# Mutating a minibinder against a Prevotellaceae META domain protein

The target was a META domain protein from Prevotellaceae.

Target sequence: MKKVFVALCMTGLVAAVTSCKTSNNAATSTSELNGEWKITEVNGQNITKTKNPNEAFIGFDVAKKSMYGSTSCNRFFGELNADANKGTISFGNVGITRMMCEDIKTEEQVLKAVNETKSYELKGGKKLTLKSADGKVLMTLQKRSK

Starting binder: GPEEELAKKLSESELKAFRNIVNFIKDAPPGETFYVNKKYFSKENQPAIEEFFEKKYKVRFRIVDL

In silico complex, binder last:
């Protein structure tokens, strides 16, 4: 965006017409994804009240292009594919632990949302929204205060 | 060593998945059960990969359809 903006500023008259794909400055690099994100909602439902023993979260290791997390029950891990210029993100599902879950519905909802994620929006470095291919909000997340 | 010998047999994509799994499992407690997606590994390589992780990290490790 800033490179395009500079070029348009040199032409002056076009800048207002072509600024349609400005990435949020907070989302201009994948480094802002790095770290751990508590999952607060899945498909609009608050999942923090689950009876499962663990906090649901997704962590990103941007340097290693890997992701990991908890469904609230089992821990999972995979590949991180993110492009901050396009606002796209997707996960390769590599593996998961296997323990019994009291609330299997919450675990299944988290895993489904992880598998369907295709894009993201990041607000102020602390709120993350993950979306499906058609733009539906799958998950809302809050940066963990590590 | 065993890890290096196994890595030589893996394709580039298999090696990427293998390294991701190592990074995730290396600190796991002994006896934890891991299911890993079979789509990342050829059938030929799967037995050696299962054996490596179970021996090195003392985990129960299965490559399955996820």
């Amino acid at each position: 965006m800033k490179k395009v903006f500079v070029a348009l500023c040199m032409t002056g008259l076009v800048a207002a017409v072509t600024s349609c794909k400005t990435s949020n400055n907070a989302a201009t690099s994948t480094s802002e994804l790095n770290g751990e994100w508590k999952i607060t909602e899945v498909n609009g439902q608050n999942i923090t009240k689950t009876k499962n023993p663990n906090e649901a979260f997704i962590g990103f290791d941007v340097a290693k292009k890997s992701m990991y997390g908890s469904t609230s029950c089992n821990r999972f891990f995979g590949e991180l594919n993110a492009d901050a210029n396009k606002g796209t993100i997707s996960f390769g599902n590599v593996g998961i632990t296997r323990m019994m879950c009291e609330d299997i519905k919450t675990e299944e909802q988290v895993l489904k949302a992880v598998n369907e994620t295709k894009s993201y929006e990041l607000k102020g470095g602390k709120k993350l929204t993950l979306k499906s291919a058609d733009g539906k909000v799958l998950m809302t997340l809050q940066k963990r205060s590590k | 060593g065993p890890e290096e010998e196994l890595a030589k047999k893996l394709s580039e994509s298999e090696l990427k998945a293998f390294r991701n799994i190592v990074n995730f499992i290396k600190d796991a407690p002994p006896g934890e059960t891991f299911y890993v997606n079979k789509k990342y590994f050829s059938k030929e390589n799967q037995p050696a990969i299962e054996e490596f992780f179970e021996k090195k990290y003392k985990v129960r490790f299965r490559i399955v359809d996820l």

All structures and binding effects described here were predicted by computation, and none was measured.

## 1. K16R

When it came to K16R, predicted binding stayed about where it was. Neither lysine nor arginine at this site in the binder's second helix made a lasting contact with the target. The starting design remained the baseline, the best design so far.

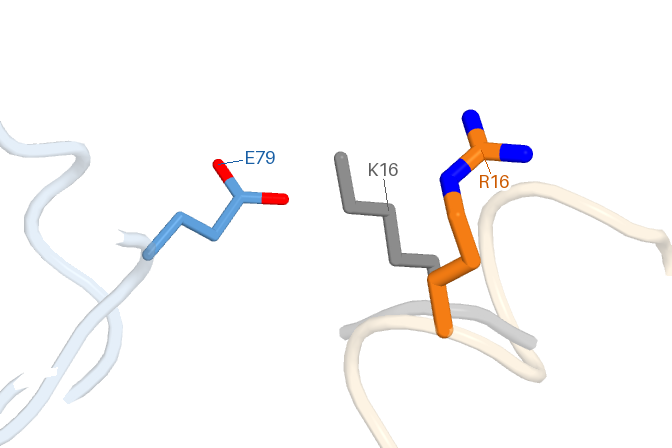
K16R near target E79, with the old side chain in gray, the new one in orange and target residues in blue. Each close-up shows one of several predicted models, with close polar atoms joined by dashes; the text counts only contacts that most of the models share.

## 2. N23Q

With N23Q, the modelled complex held much as before. N23, also in the second helix, had no persistent partner, and the longer glutamine only grazed target K64. The mutation was not kept.

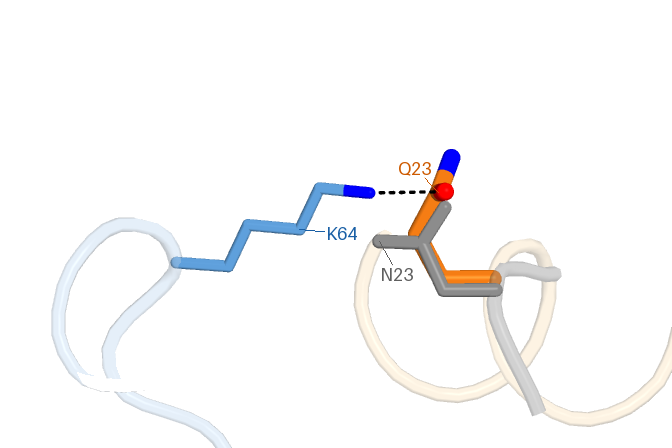
N23Q beside target K64.

## 3. T33E

The predicted interaction between the target and the T33E mutant benefited. In the binder's first strand, threonine and glutamate both lay against target R98 and shared a backbone hydrogen bond with it. No salt bridge appeared, so the contacts left the gain unexplained. T33E entered the baseline.

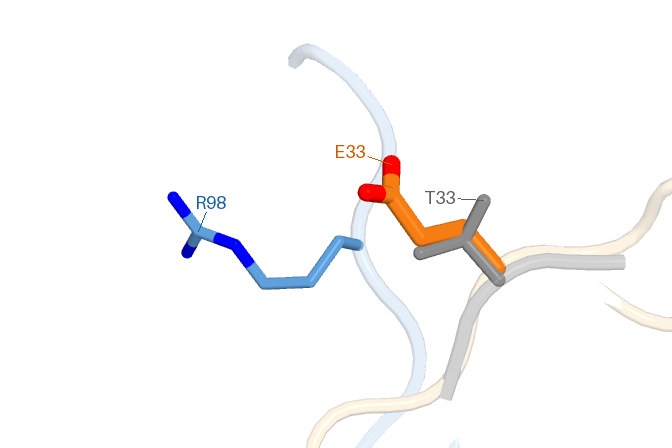
T33E beside target R98.

## 4. E32D and Y40K

The E32D/Y40K form of the binder was predicted to grip the target far less tightly. Loop residue E32 had formed a salt bridge with target R75 and rested on T97, whereas the shorter aspartate scarcely reached R75. Y40, in another loop, had hydrogen-bonded to target E79 and covered E79, N93 and V94. Lysine paired with E79 but kept only the packing on V94. The new salt bridge apparently could not offset the combined losses, and the baseline stood.

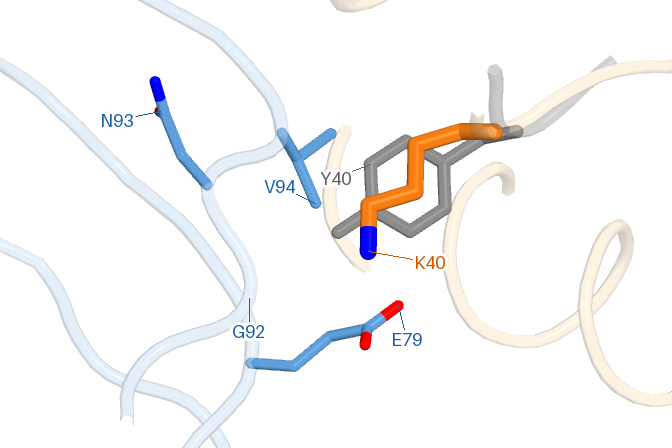
Y40K with target E79, G92, N93 and V94.

## 5. F24L and Y35F

F24L and Y35F on the binder sent predicted binding far below the baseline. No reliable bound structure emerged, so only the old contacts offered clues. F24 had projected from the second helix onto target Y68, R75, F76 and F77, a largely aromatic patch that leucine might cover poorly. Y35, in the first strand, had bonded to target I96 through the backbone and leaned on R98. Neither mutation was retained.

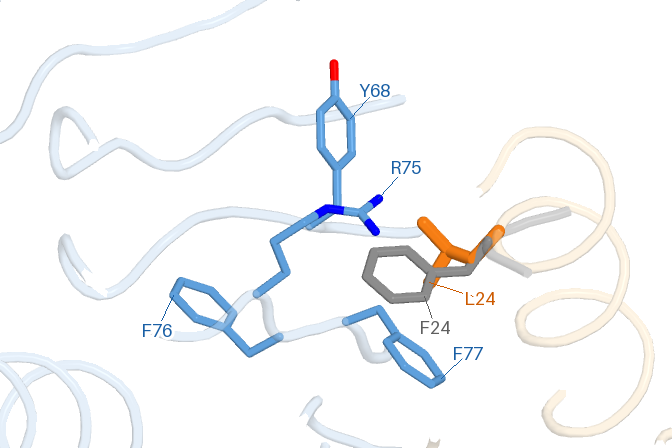
F24L with target Y68, R75, F76 and F77.

## 6. E33V and Y40N

As for E33V with Y40N, predicted binding got much worse. The mutant could not be placed on the target with confidence and was dropped. Valine could in principle preserve the backbone bond from binder position 33 to target R98, while asparagine seemed too small to span target E79, N93 and V94 as Y40 had. Their separate effects were unresolved.

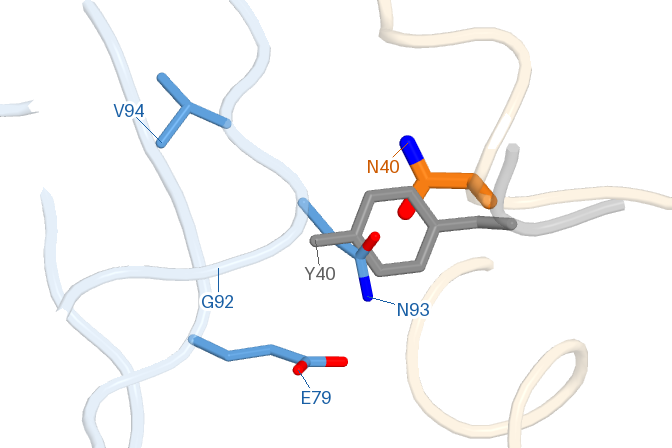
Y40N with target E79, G92, N93 and V94.

## 7. N23Y

After N23Y, the modelled complex was about as strong as before. Tyrosine settled against target K64, which asparagine had only brushed. Elsewhere, contacts shifted: binder F34 gained target F77, and binder F24 exchanged target R75 and F76 for S66, while binder N20 lost its hydrogen bond to the backbone of target G78. These changes may have cancelled out, and the baseline was unchanged.

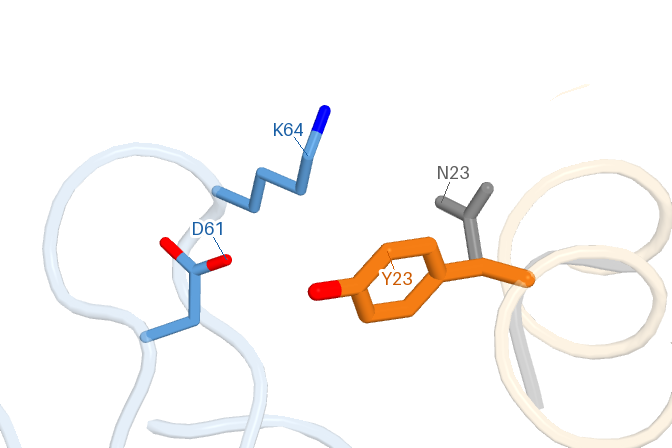
N23Y with target D61 and K64.

## 8. F24H and E33D

The predicted interaction between the target and the F24H/E33D mutant suffered. Histidine stayed against target Y68 and F77 and hydrogen-bonded to S66, but gave up R75 and F76. Aspartate kept the backbone bond to target R98 without packing against it, and binder Y40 lost its hold on target E79. Reduced surface contact plausibly outweighed the new hydrogen bond, and the mutant was set aside.

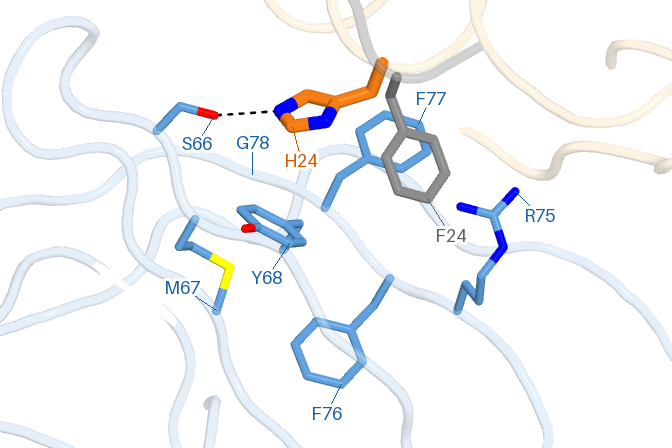
F24H with target S66, Y68, R75, F76 and F77.

## 9. N20F and F24V

The N20F/F24V form of the binder was expected to hold the target far more weakly. Its bound arrangement was uncertain. One mutation replaced the second-helix asparagine that bonded to the backbone of target G78 with a bulky ring, and the other removed the ring lying on target Y68 and F77. Crowding at the first site or a gap at the second could have been responsible. Neither was kept.

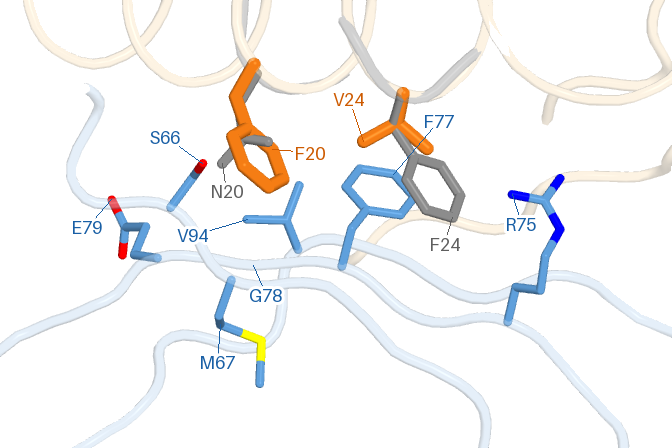
N20F and F24V overlaid on the baseline pose, with target S66, R75, F77, G78, E79 and V94.

## 10. Y35F and L66E

Y35F and L66E on the binder brought predicted binding sharply down. The mutant had no dependable bound model and was discarded. Y35F removed only a hydroxyl from the ring beside target R98. L66E put a charged side chain at the binder's C-terminus, which had lightly touched target N93 through I96. The old contacts did not readily explain so large a loss.

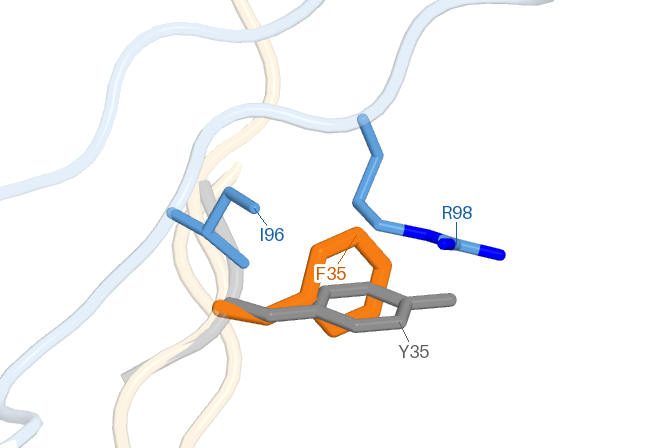
Y35F overlaid on the baseline pose, with target I96 and R98.

## 11. Y40Q

When it came to Y40Q, predicted binding got far worse. Glutamine kept contact with target N93 but lost E79 and V94. Binder I21 also came away from target V94, and binder N37 lost its hydrogen bonds to the backbones of target N93 and V94. This single mutation suggested that the tyrosine both covered its own patch and steadied the neighbouring strand pairing. The baseline kept Y40.

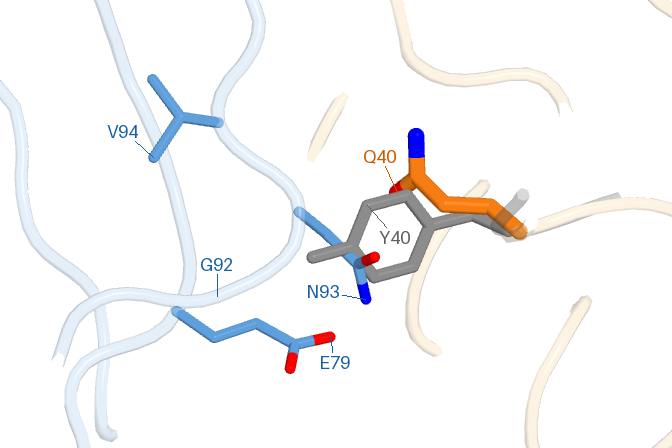
Y40Q with target E79, G92, N93 and V94.

## 12. F24L and E33R

Owing to F24L and E33R, the complex was predicted to weaken greatly. No trustworthy binding geometry was found. Leucine again removed the ring from the target's aromatic patch, while arginine placed a positive charge next to target R98. Either could have hurt, and both were left behind.

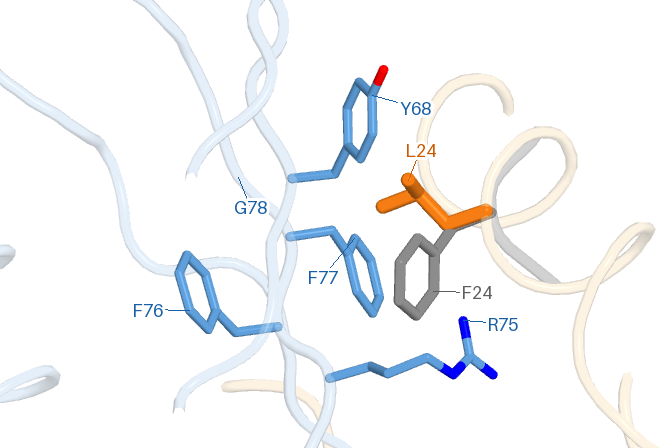
F24L overlaid on the baseline pose, with target Y68, R75, F76, F77 and G78.

## 13. N23K and E32K

The predicted interaction between the target and the N23K/E32K mutant suffered severely. Its position on the target was unresolved. Both new lysines replaced residues near positive target groups: N23 had skimmed K64, and E32 had formed the salt bridge with R75. Repulsion and the loss of that bridge were plausible causes. The baseline stood.

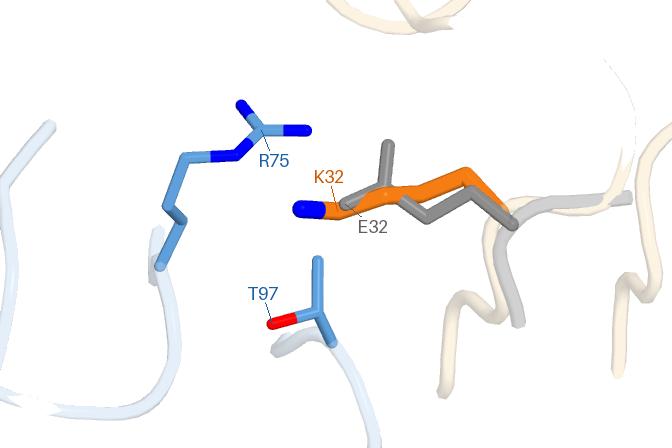
E32K overlaid on the baseline pose, with target R75 and T97.

## 14. F34V and V36Y

The F34V/V36Y form of the binder was predicted to grip far less tightly. It yielded no convincing complex and was not pursued. In the first strand, F34 had rested on target T97, and V36 had just reached target F77, V94 and G95. Shrinking one and enlarging the other may have spoiled the strand's fit or the binder's own core.

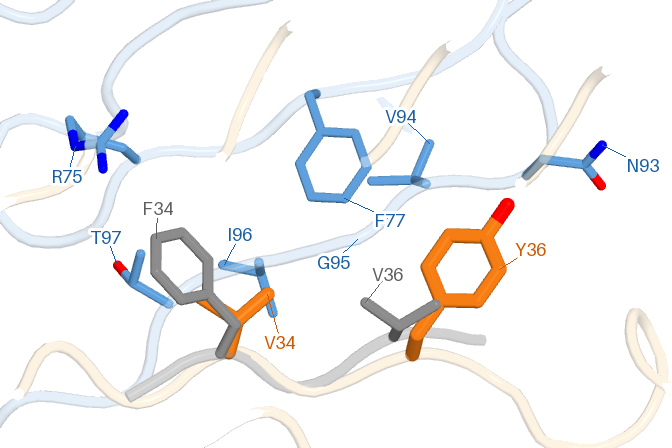
F34V and V36Y with target R75, F77, V94, G95, I96 and T97.

## 15. F24I and Y40F

F24I and Y40F on the binder left predicted binding well below the baseline. The bound structure was again in doubt. Isoleucine lacked the flat face that F24 had presented to target Y68 and F77, and phenylalanine lacked the hydroxyl with which Y40 could bond to target E79. The cost could not be divided between them, and neither was adopted.

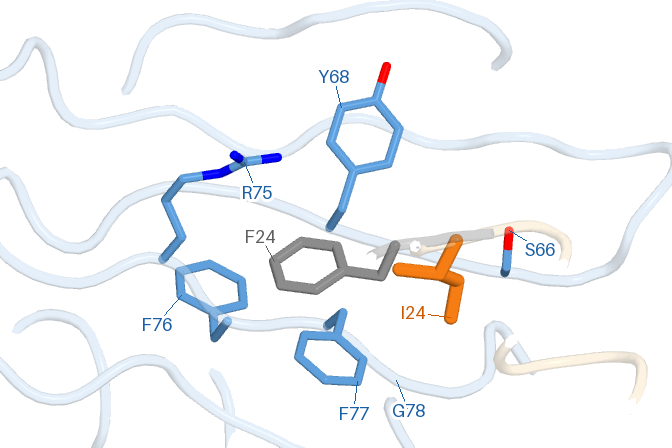
F24I with target S66, Y68, R75, F76, F77 and G78.

## 16. E32K and Y35R

As for E32K with Y35R, predicted binding got much worse. No credible docked arrangement emerged. Lysine replaced the acidic partner of target R75, and arginine replaced the ring lying against target R98. Added positive charge probably suited this arginine-bearing surface poorly, and the baseline stayed in place.

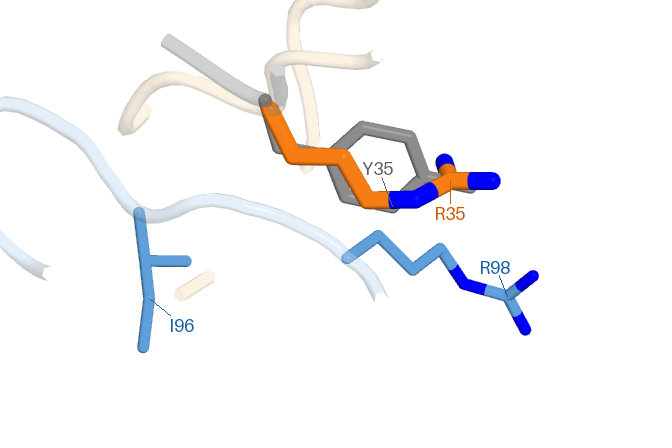
Y35R with target I96 and R98.

## 17. N20I and E33I

Owing to N20I and E33I, the modelled complex strengthened greatly. I20 gave up asparagine's hydrogen bond to the backbone of target G78 and instead nestled against S66, G78 and E79. Glycine has no side chain, so it plausibly left room for a branched, nonpolar neighbour. I33 kept the backbone bond and packing with target R98. Meanwhile, binder F34 gained target F77, and binder F24 lost target F76. The clearest contact change was at position 20, but neither mutation was tested alone. Both entered the baseline.

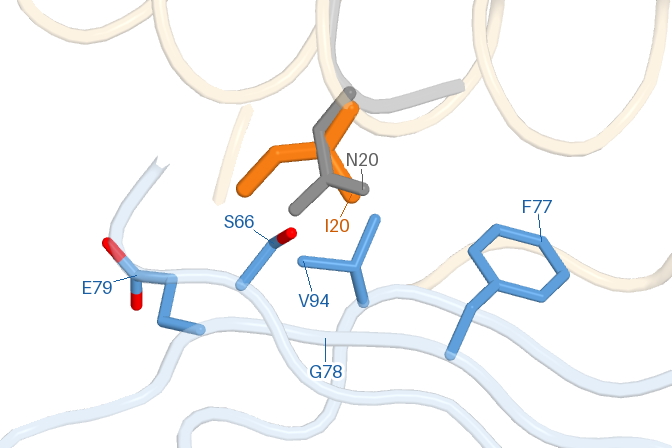
N20I with target S66, F77, G78, E79 and V94.

## 18. K16R and I21A

The predicted interaction between the target and the K16R/I21A mutant benefited. In the current baseline, K16 already formed a salt bridge with target E79. Arginine kept it, lay against E79, and added hydrogen bonds to target N81 and the backbones of K65 and L80.

In the same helix, I21 had packed against target F77 and V94, whereas alanine only grazed F77. Binder A17 and V36 now met target V94, and binder Y40 reached target G92, perhaps because the smaller residue allowed a closer approach. K16R alone had been neutral in the starting design, so its value may have depended on the surrounding mutations. Both were carried forward.

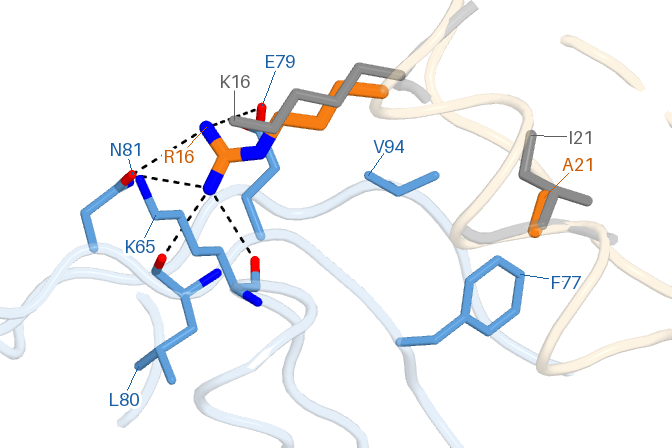
K16R and I21A with target K65, F77, E79, L80, N81 and V94.

## 19. F24Y and N37L

The F24Y/N37L form of the binder was predicted to grip the target far less tightly. Tyrosine stayed on target Y68 and F77 but traded packing on R75 for a hydrogen bond. In the first strand, leucine kept the backbone bond to target V94 but lost N37's packing there and its hydrogen bond to the backbone of target N93. Binder Y40 also let go of target E79, and binder I33 no longer packed on target R98. The interface seemed to have loosened at several points, and the mutant was not kept.

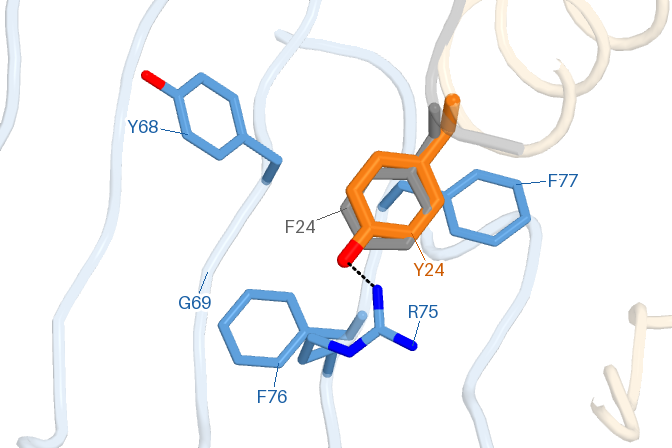
F24Y with target Y68, G69, R75, F76 and F77.

## What the predictions favor

The best design was mutant 18, which differed from the start by K16R, N20I, I21A and T33I. It was predicted to bind far better than the starting binder, with a confidently modelled interface.

Final binder: GPEEELAKKLSESELRAFRIAVNFIKDAPPGEIFYVNKKYFSKENQPAIEEFFEKKYKVRFRIVDL

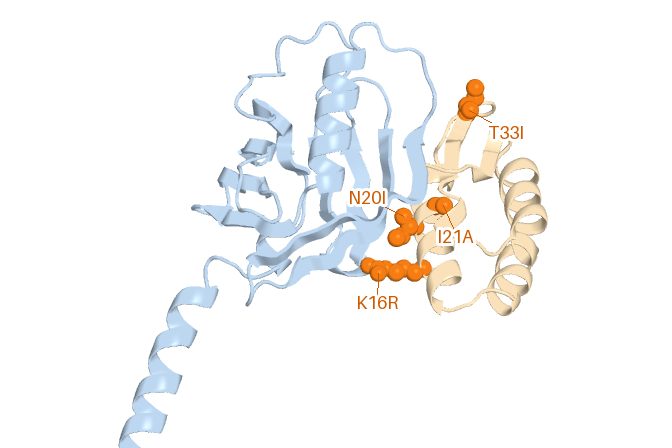
The final complex, with the target in pale blue, the binder in pale orange and side chains that differ from the start as orange spheres.

The predictions favored a binder strand whose backbone, at positions 33, 35 and 37, paired with target R98, I96 and V94. Along it, the best design had I33 and Y35 against target R98, F34 on target F77 and T97, V36 on target V94, and N37 bonding to the backbone of target N93. In the flanking loops, the predictions favored glutamate at 32 to reach target R75 and tyrosine at 40 to cover target G92 through V94 while bonding to E79.

On the binder's helix, they favored phenylalanine at 24 over target Y68, R75 and F77, isoleucine at 20 over target G78, and arginine at 16 beside target E79, accompanied by a small alanine at 21. Position 23 tolerated both glutamine and tyrosine with little predicted effect.

The changes to avoid were replacements of binder F24 or Y40, a shorter side chain at 32, and positive charges facing target R75 or R98. Of these, only the cost of Y40Q was predicted in isolation; the rest were inferred from double mutants.